# Reshaping a minibinder for a Chloroflexota protein

The starting design is an 85-residue minibinder that lays a beta sheet across a mostly loop-covered patch of its target, a 3-keto-disaccharide hydrolase domain-containing protein from a Chloroflexota bacterium. All structures and outcomes here are computer predictions, with nothing measured.

Target sequence: MEGASAEPVFTEEFQIPNYWDQFSDGTTRGQIEDGVYRLTLRNLDSAAWALNGIGRRDFYFSGTASIAQCGTNEGTGLVFRAVNDLNFFAFIISCTGTYKLVEHRNGVVSELLPWTVTGAISRYPAMRNRIGVRVVGQLASLYVNDVFLTTVAGVEQRRGRFGVLVKSNASEVVTAEFDNLSAFEIQP

Starting design: MSDDDDDLYLEIEDDDGETYEVWLMNASRQFPDDPTNRGWKLFFEDRREPYVALFKLPRDATREELIERAREVFREALDEVRRSR

Predicted complex (target, then binder):
């Protein structure tokens, strides 16, 4: 576990009422079910996310994520440094064995790192991976299954919240499940 | 509009003078069929454990009304936390 703090900021077992967003509309659904957090997205080439409440500036945030319906670049990931639903960063892995880092700025999406291939993503027999992001200053270091992938610059230094994300591409419905989420604060 | 959507940070003192960091965030997604209110989550930590309270206010409430309501919600939540110990 790549963290500086001795104790976690949180270790999520989904026992605190209303700590995570829970919602359902015509296109998206985020719910705690069966001991996991489940995000469903019913729209092509889009994304859905959910945030929790405790924010940090520098941290190691990780969790287990899986995708039930893999098309082409369907994906799942971690959200961090979120200051609201329109402003955050996301580390996303895909069903085709690629990963990227994006920024949402006032709802506009840009790539800090484009889709990049890695052998570290487990795709078979199921798309289920332990994903992590270590953020210090303006740098984000990306991990999949304890394998360091890269460090990306340009991650605006600020306090922000943690979250999870599902991304669709060609599949009309995609569901991601998240478990064993935790974060450790890093002291500069 | 953008200011109203940002998380709000407050420092609130309890009756003993202890200062708590309190965070407010939009939670209207948890009330999708409520056209007259905005949903809010209030987060704080006590003894390094996180707590959350959920509340609503009318969509036309001012920032001052939000802060005032948040202080009330925090006090109720902290009292409940203390009683559960």
């Amino acid at each position: 576990m790549e963290g500086a703090s001795a104790e976690p900021v949180f270790t999520e077992e989904f026992q605190i009422p209303n700590y995570w967003d829970q919602f359902s509309d015509g296109t998206t659904r985020g719910q705690i079910e069966d001991g996991v957090y489940r995000l469903t997205l019913r729209n092509l080439d889009s994304a859905a996310w959910a945030l929790n409440g405790i924010g940090r500036r520098d941290f190691y945030f990780s969790g287990t994520a899986s995708i039930a319906q893999c098309g082409t670049n369907e994906g799942t990931g971690l959200v961090f440094r979120a200051v609201n639903d329109l402003n955050f960063f996301a580390f996303i892995i895909s069903c085709t064995g690629t990963y990227k880092l994006v920024e949402h700025r006032n709802g506009v999406v840009s790539e800090l790192l484009p889709w990049t291939v890695t052998g570290a993503i487990s795709r078979y027999p199921a798309m289920r991976n332990r994903i992590g992001v270590r953020v210090v200053g303006q740098l984000a270091s990306l991990y999949v299954n304890d394998v360091f992938l890269t460090t990306v610059a340009g991650v605006e230094q600020r306090r922000g919240r943690f979250g999870v994300l599902v991304k669709s591409n060609a599949s009309e419905v995609v569901t991601a499940e998240f478990d064993n989420l935790s974060a450790f604060e890093i002291q500069p | 509009m953008s200011d109203d959507d940002d998380d709000l940070y407050l420092e609130i003192e309890d009756d003993d003078g202890e200062t708590y960091e309190v965070w407010l965030m939009n939670a209207s997604r948890q009330f999708p069929d409520d056209p007259t209110n905005r949903g809010w989550k209030l987060f704080f930590e006590d003894r390094r454990e996180p707590y959350v309270a959920l509340f609503k206010l009318p969509r036309d409430a001012t920032r001052e009304e939000l802060i005032e309501r948040a202080r009330e919600v925090f006090r109720e939540a902290l009292d409940e936390v203390r009683r559960s110990r």

The binder's W23, M25, F43, P50, V52 and L54 form a largely nonpolar face against the target's I16, N18, Y19, G53, R159 and R161. Salt bridges surround it: the binder's D7, E21 and E45 meet target arginines, while its R29 and K41 meet aspartates.

Each new design is built from, and compared with, the best so far, called the reference.

## M25L and F43W

What happens with leucine at binder position 25 and a larger ring at 43?

Result: With M25L and F43W, predicted binding is weaker. In the reference, M25 rests against the target's G53 and R161, and F43 against its Y19 and G53. The new design cannot be placed reliably. Tryptophan may crowd this spot, but either swap could be responsible.

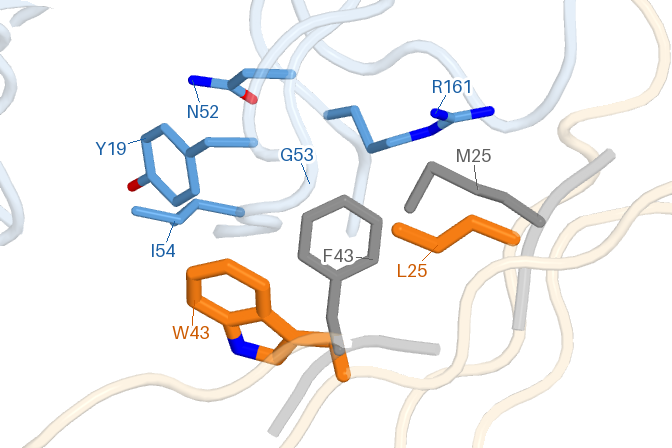
M25L and F43W near target Y19, G53 and R161, with old side chains gray, new ones orange and target residues blue. Dashes in these pictures mark polar contacts in a single prediction; some don't hold up in repeat predictions, and the text doesn't count them.

## K41M

How does methionine compare with the binder's lysine at 41?

Result: K41M sends computed binding down. The lysine hydrogen-bonds to the backbone of target N18 and W20 and forms a salt bridge with target D21. Methionine has similar reach but can do neither, which probably explains why the binder's position becomes uncertain.

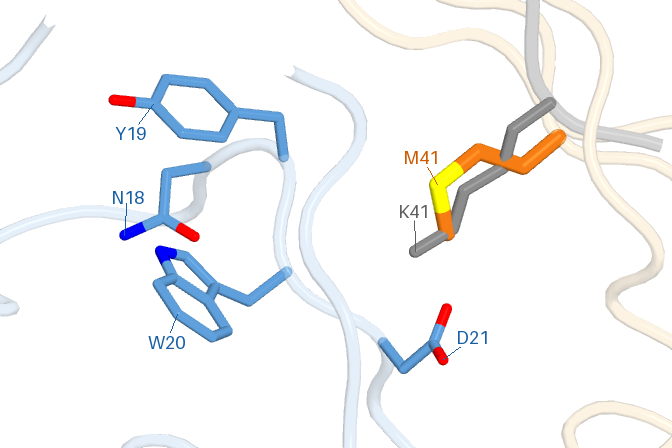
K41M beside target N18, Y19, W20 and D21.

## E21Y

What does an aromatic ring do at binder position 21?

Result: The E21Y design is expected to be a weaker binder. E21 pairs with the target's positively charged R159. Tyrosine can stack against arginine, but no dependable arrangement emerges here, suggesting that the negative charge matters.

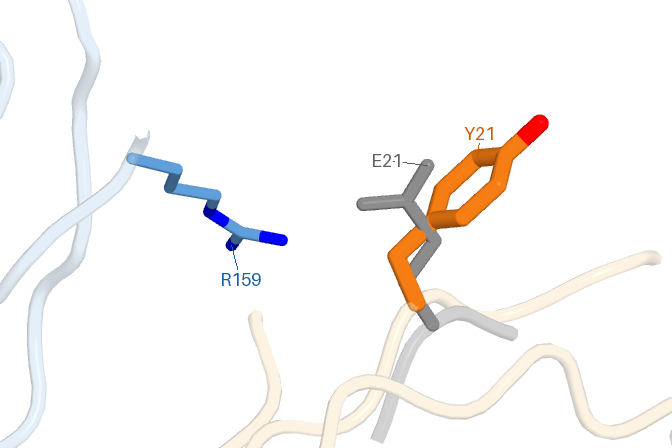
E21Y beside target R159.

## E45I

What if the binder's E45 becomes isoleucine?

Result: Predicted binding is weaker with E45I. The glutamate forms a salt bridge with target R56, whereas the new design has no clear placement. Both charge and shape change, and either could matter.

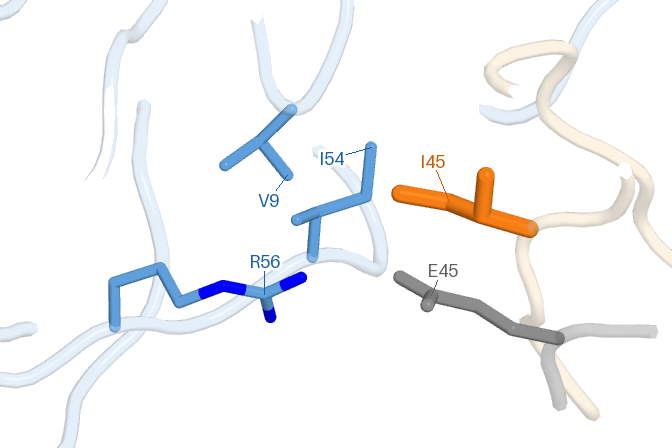
E45I near target V9, I54 and R56.

## E21K and E45M

How does the binder fare with lysine at 21 and methionine at 45?

Result: Computed binding goes down with E21K and E45M. The glutamates that pair with target R159 and R56 are gone, and the new contacts are uncertain. Lysine may also repel R159, though the swaps' effects cannot be separated.

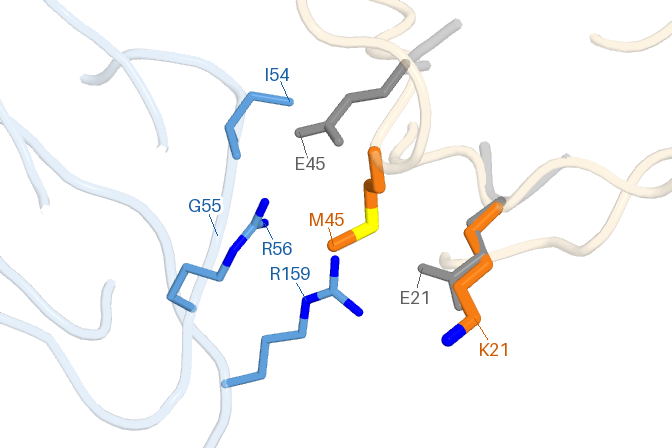
E21K and E45M laid onto the reference's pose, near target I54, R56 and R159.

## E45L

And leucine at 45?

Result: E45L leaves predicted binding about the same, so the starting design remains the reference. Leucine only grazes target R56, but the binder's D7 gains packing against target R161, and its K41 adds a hydrogen bond to the backbone of target Y19. The salt bridge at 45 therefore seems dispensable, and isoleucine's trouble may lie in branching close to the backbone.

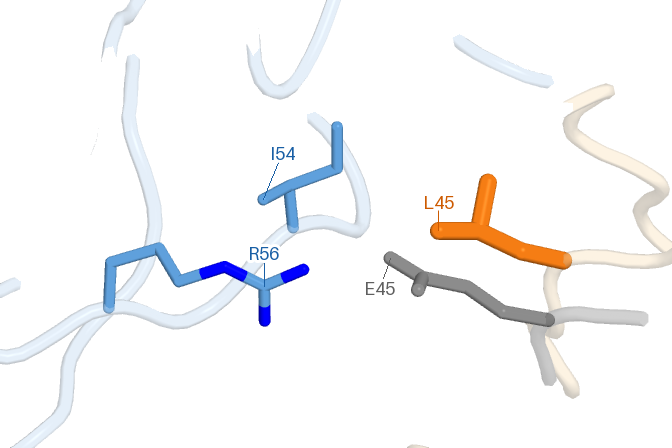
E45L beside target I54 and R56.

## F43I and D60S

What comes of isoleucine at 43 together with serine at loop position 60?

Result: With F43I and D60S, predicted binding is stronger, and both swaps enter the reference. Where F43 lies against target Y19 and G53, I43 meets G53 and I54. The binder's K41 also gains a hydrogen bond to the backbone of target Y19. Position 60 makes no lasting contact before or after, so a better nonpolar fit at 43 is a plausible but unproven explanation.

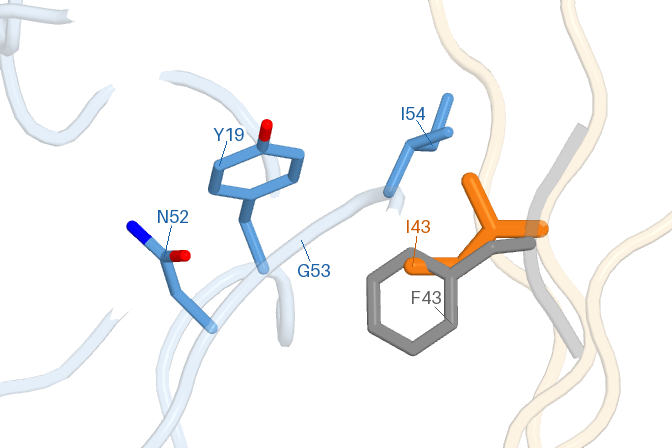
F43I among target Y19, N52, G53 and I54.

## R69K

Does it matter which positive residue sits at 69, in the binder's helix?

Result: Computed binding is essentially unchanged by R69K, which is not kept. Neither side chain steadily touches the target. The binder's K41 loses its hydrogen bond to target Y19 at no evident cost.

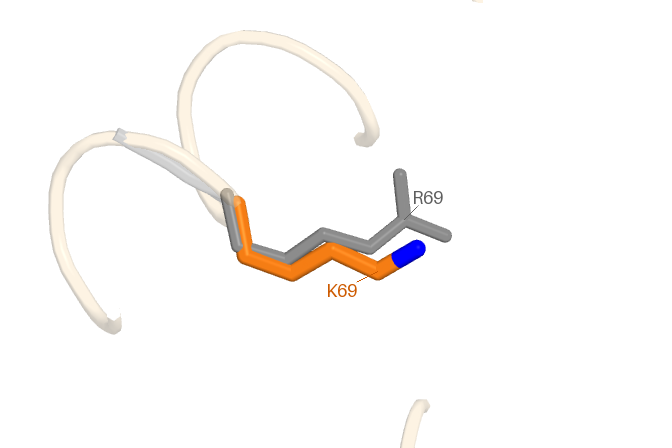
R69K, with no target residue close enough to draw.

## D14G and Q30E

What follows from glycine at 14 and glutamate at 30?

Result: D14G with Q30E is expected to give a far weaker binder. In the reference, D14 has no steady target contact, and Q30 just brushes the target's N18, W20, D21 and Q22. The new complex is too uncertain to interpret. Glycine might loosen the first strand, or glutamate might be repelled by target D21.

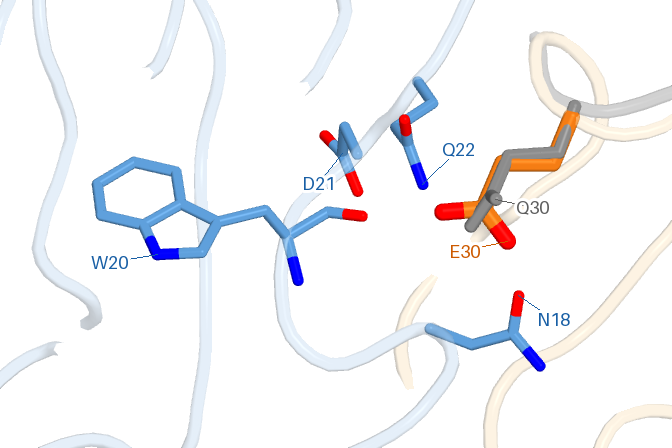
Q30E laid onto the reference's pose, near target N18, W20, D21 and Q22.

## W23K and R29W

What if the binder carries lysine at 23 and tryptophan at 29?

Result: Computed binding drops sharply with W23K and R29W. W23 lies against target G55, R159 and R161, where a lysine would probably face repulsion. R29 touches target F23, hydrogen-bonds to the backbone of target W49 and pairs with target D85, a salt bridge tryptophan cannot make. The new design finds no convincing seat, and either swap could be the cause.

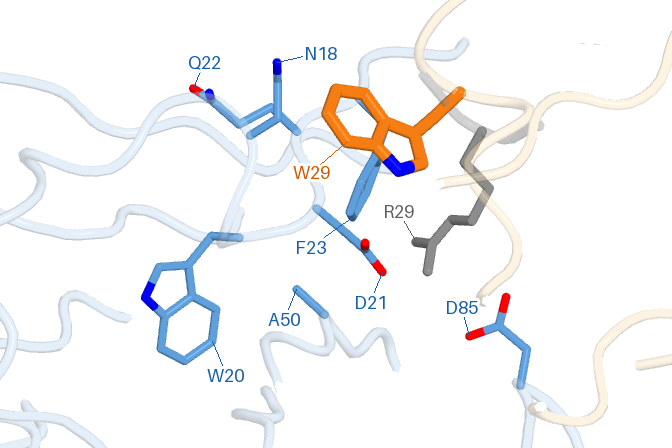
R29W laid onto the reference's pose, near target D21, F23 and D85.

## R29A and I43V

How do smaller side chains at 29 and 43 behave?

Result: R29A with I43V makes predicted binding much weaker. Alanine cannot reproduce arginine's polar contacts, and valine offers less surface to target G53 and I54. Both losses may contribute, but the new placement is too doubtful to tell.

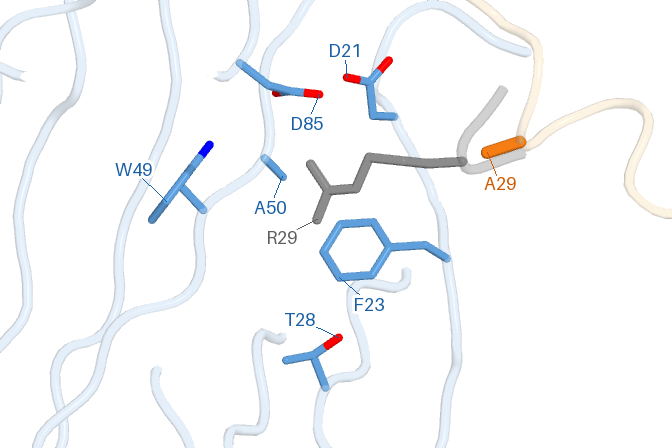
R29A near target D21, F23, W49 and D85.

## E45A

What does trimming the binder's E45 to alanine do?

Result: Computed binding goes down with E45A. In the current reference, E45 leans on target I54, while the alanine design has no trustworthy placement. Given that leucine is tolerated in the starting design and isoleucine is not, this position may need both reach and a suitable shape.

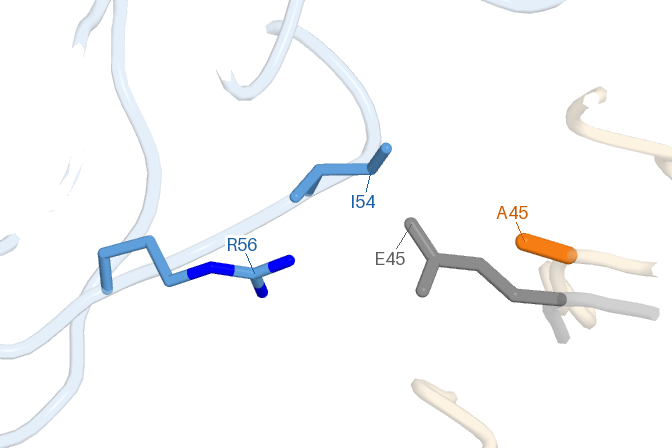
E45A beside target I54 and R56.

## D6Q and Y51H

What about glutamine at 6 and histidine at 51?

Result: The design with D6Q and Y51H is expected to be a stronger binder and becomes the reference. Q6 keeps the hydrogen bond to target N84, and neither residue at 51 steadily engages the target. New packing joins the binder's D7, E21 and M25 to target N84, R159 and N52, respectively. Meanwhile, D7 lets go of target V83, and R29 loses its hydrogen bond to target W49. The interface seems to resettle, but neither swap can be credited alone.

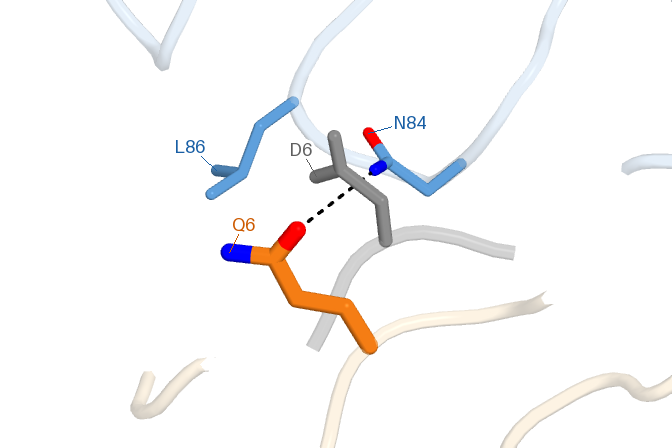
D6Q near target N84 and L86, with the old binder laid onto the new pose.

## Q30E and L54I

How does glutamate at 30 fare alongside isoleucine at binder position 54?

Result: Predicted binding is far weaker with Q30E and L54I. In the reference, Q30 lightly touches target N18 and Q22, and L54 rests on that same N18. The new contacts cannot be read reliably. Both designs containing Q30E fall steeply, which casts suspicion on a negative charge near target D21, although that swap is not tested alone.

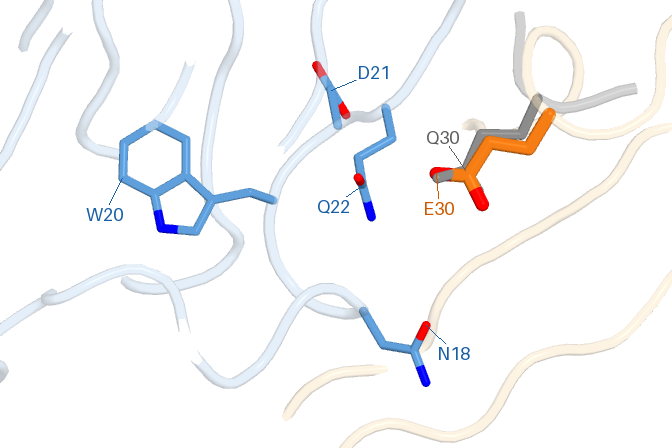
Q30E near target N18, W20, D21 and Q22.

## G39V

What happens when valine replaces glycine in the binder's third strand?

Result: G39V sends computed binding up and is kept. Neither residue holds a target contact, so direct interactions do not explain the gain. Elsewhere, the binder's W23 now packs against target V83, and its Q30 against target Q22. Valine favors beta strands and may steady the sheet.

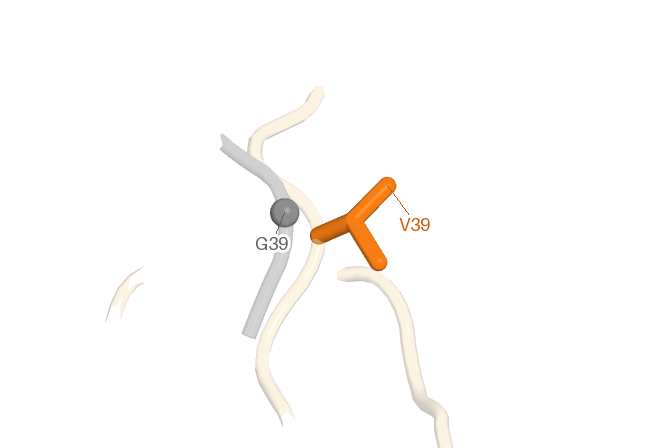
G39V, with no target residue close enough to draw.

## The final design: D6Q, G39V, F43I, Y51H and D60S

This last reference is the best design overall, with a confidently modelled interface and far stronger predicted binding than the start.

Final sequence: MSDDDQDLYLEIEDDDGETYEVWLMNASRQFPDDPTNRVWKLIFEDRREPHVALFKLPRSATREELIERAREVFREALDEVRRSR

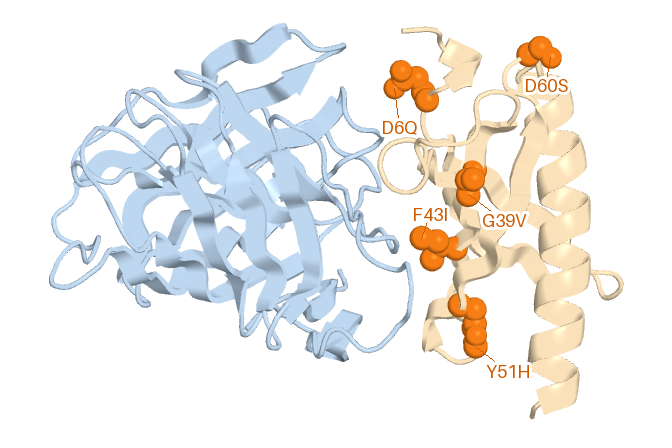
The final complex, with the target pale blue, the binder pale orange and side chains that differ from the start as orange spheres.

## What this target wants

The predictions favor a nonpolar sheet face with well-matched charges around it. The binder's W23 spreads a broad ring over target G55, V83 and R159 through R161, with M25 alongside. Its I43, P50, V52 and L54 cover the patch around target N18, Y19 and G53. Isoleucine looks the best fit at 43, though every swap there has a partner. Valine is preferred to glycine at 39, despite making no steady contact.

On the polar side, the predictions favor lysine at 41 for the target's backbone and D21, and glutamate at 21 for its R159. The best design also keeps D7 against target R161 and a hydrogen-bonding residue at 6 for target N84. Position 45 accepts glutamate or leucine.

The swaps to avoid, by these predictions, are K41M, E21Y, E45I and E45A. Replacing R29, putting a positive charge at 21 or 23, or putting a negative one at 30 also looks risky, although that evidence comes only from paired swaps.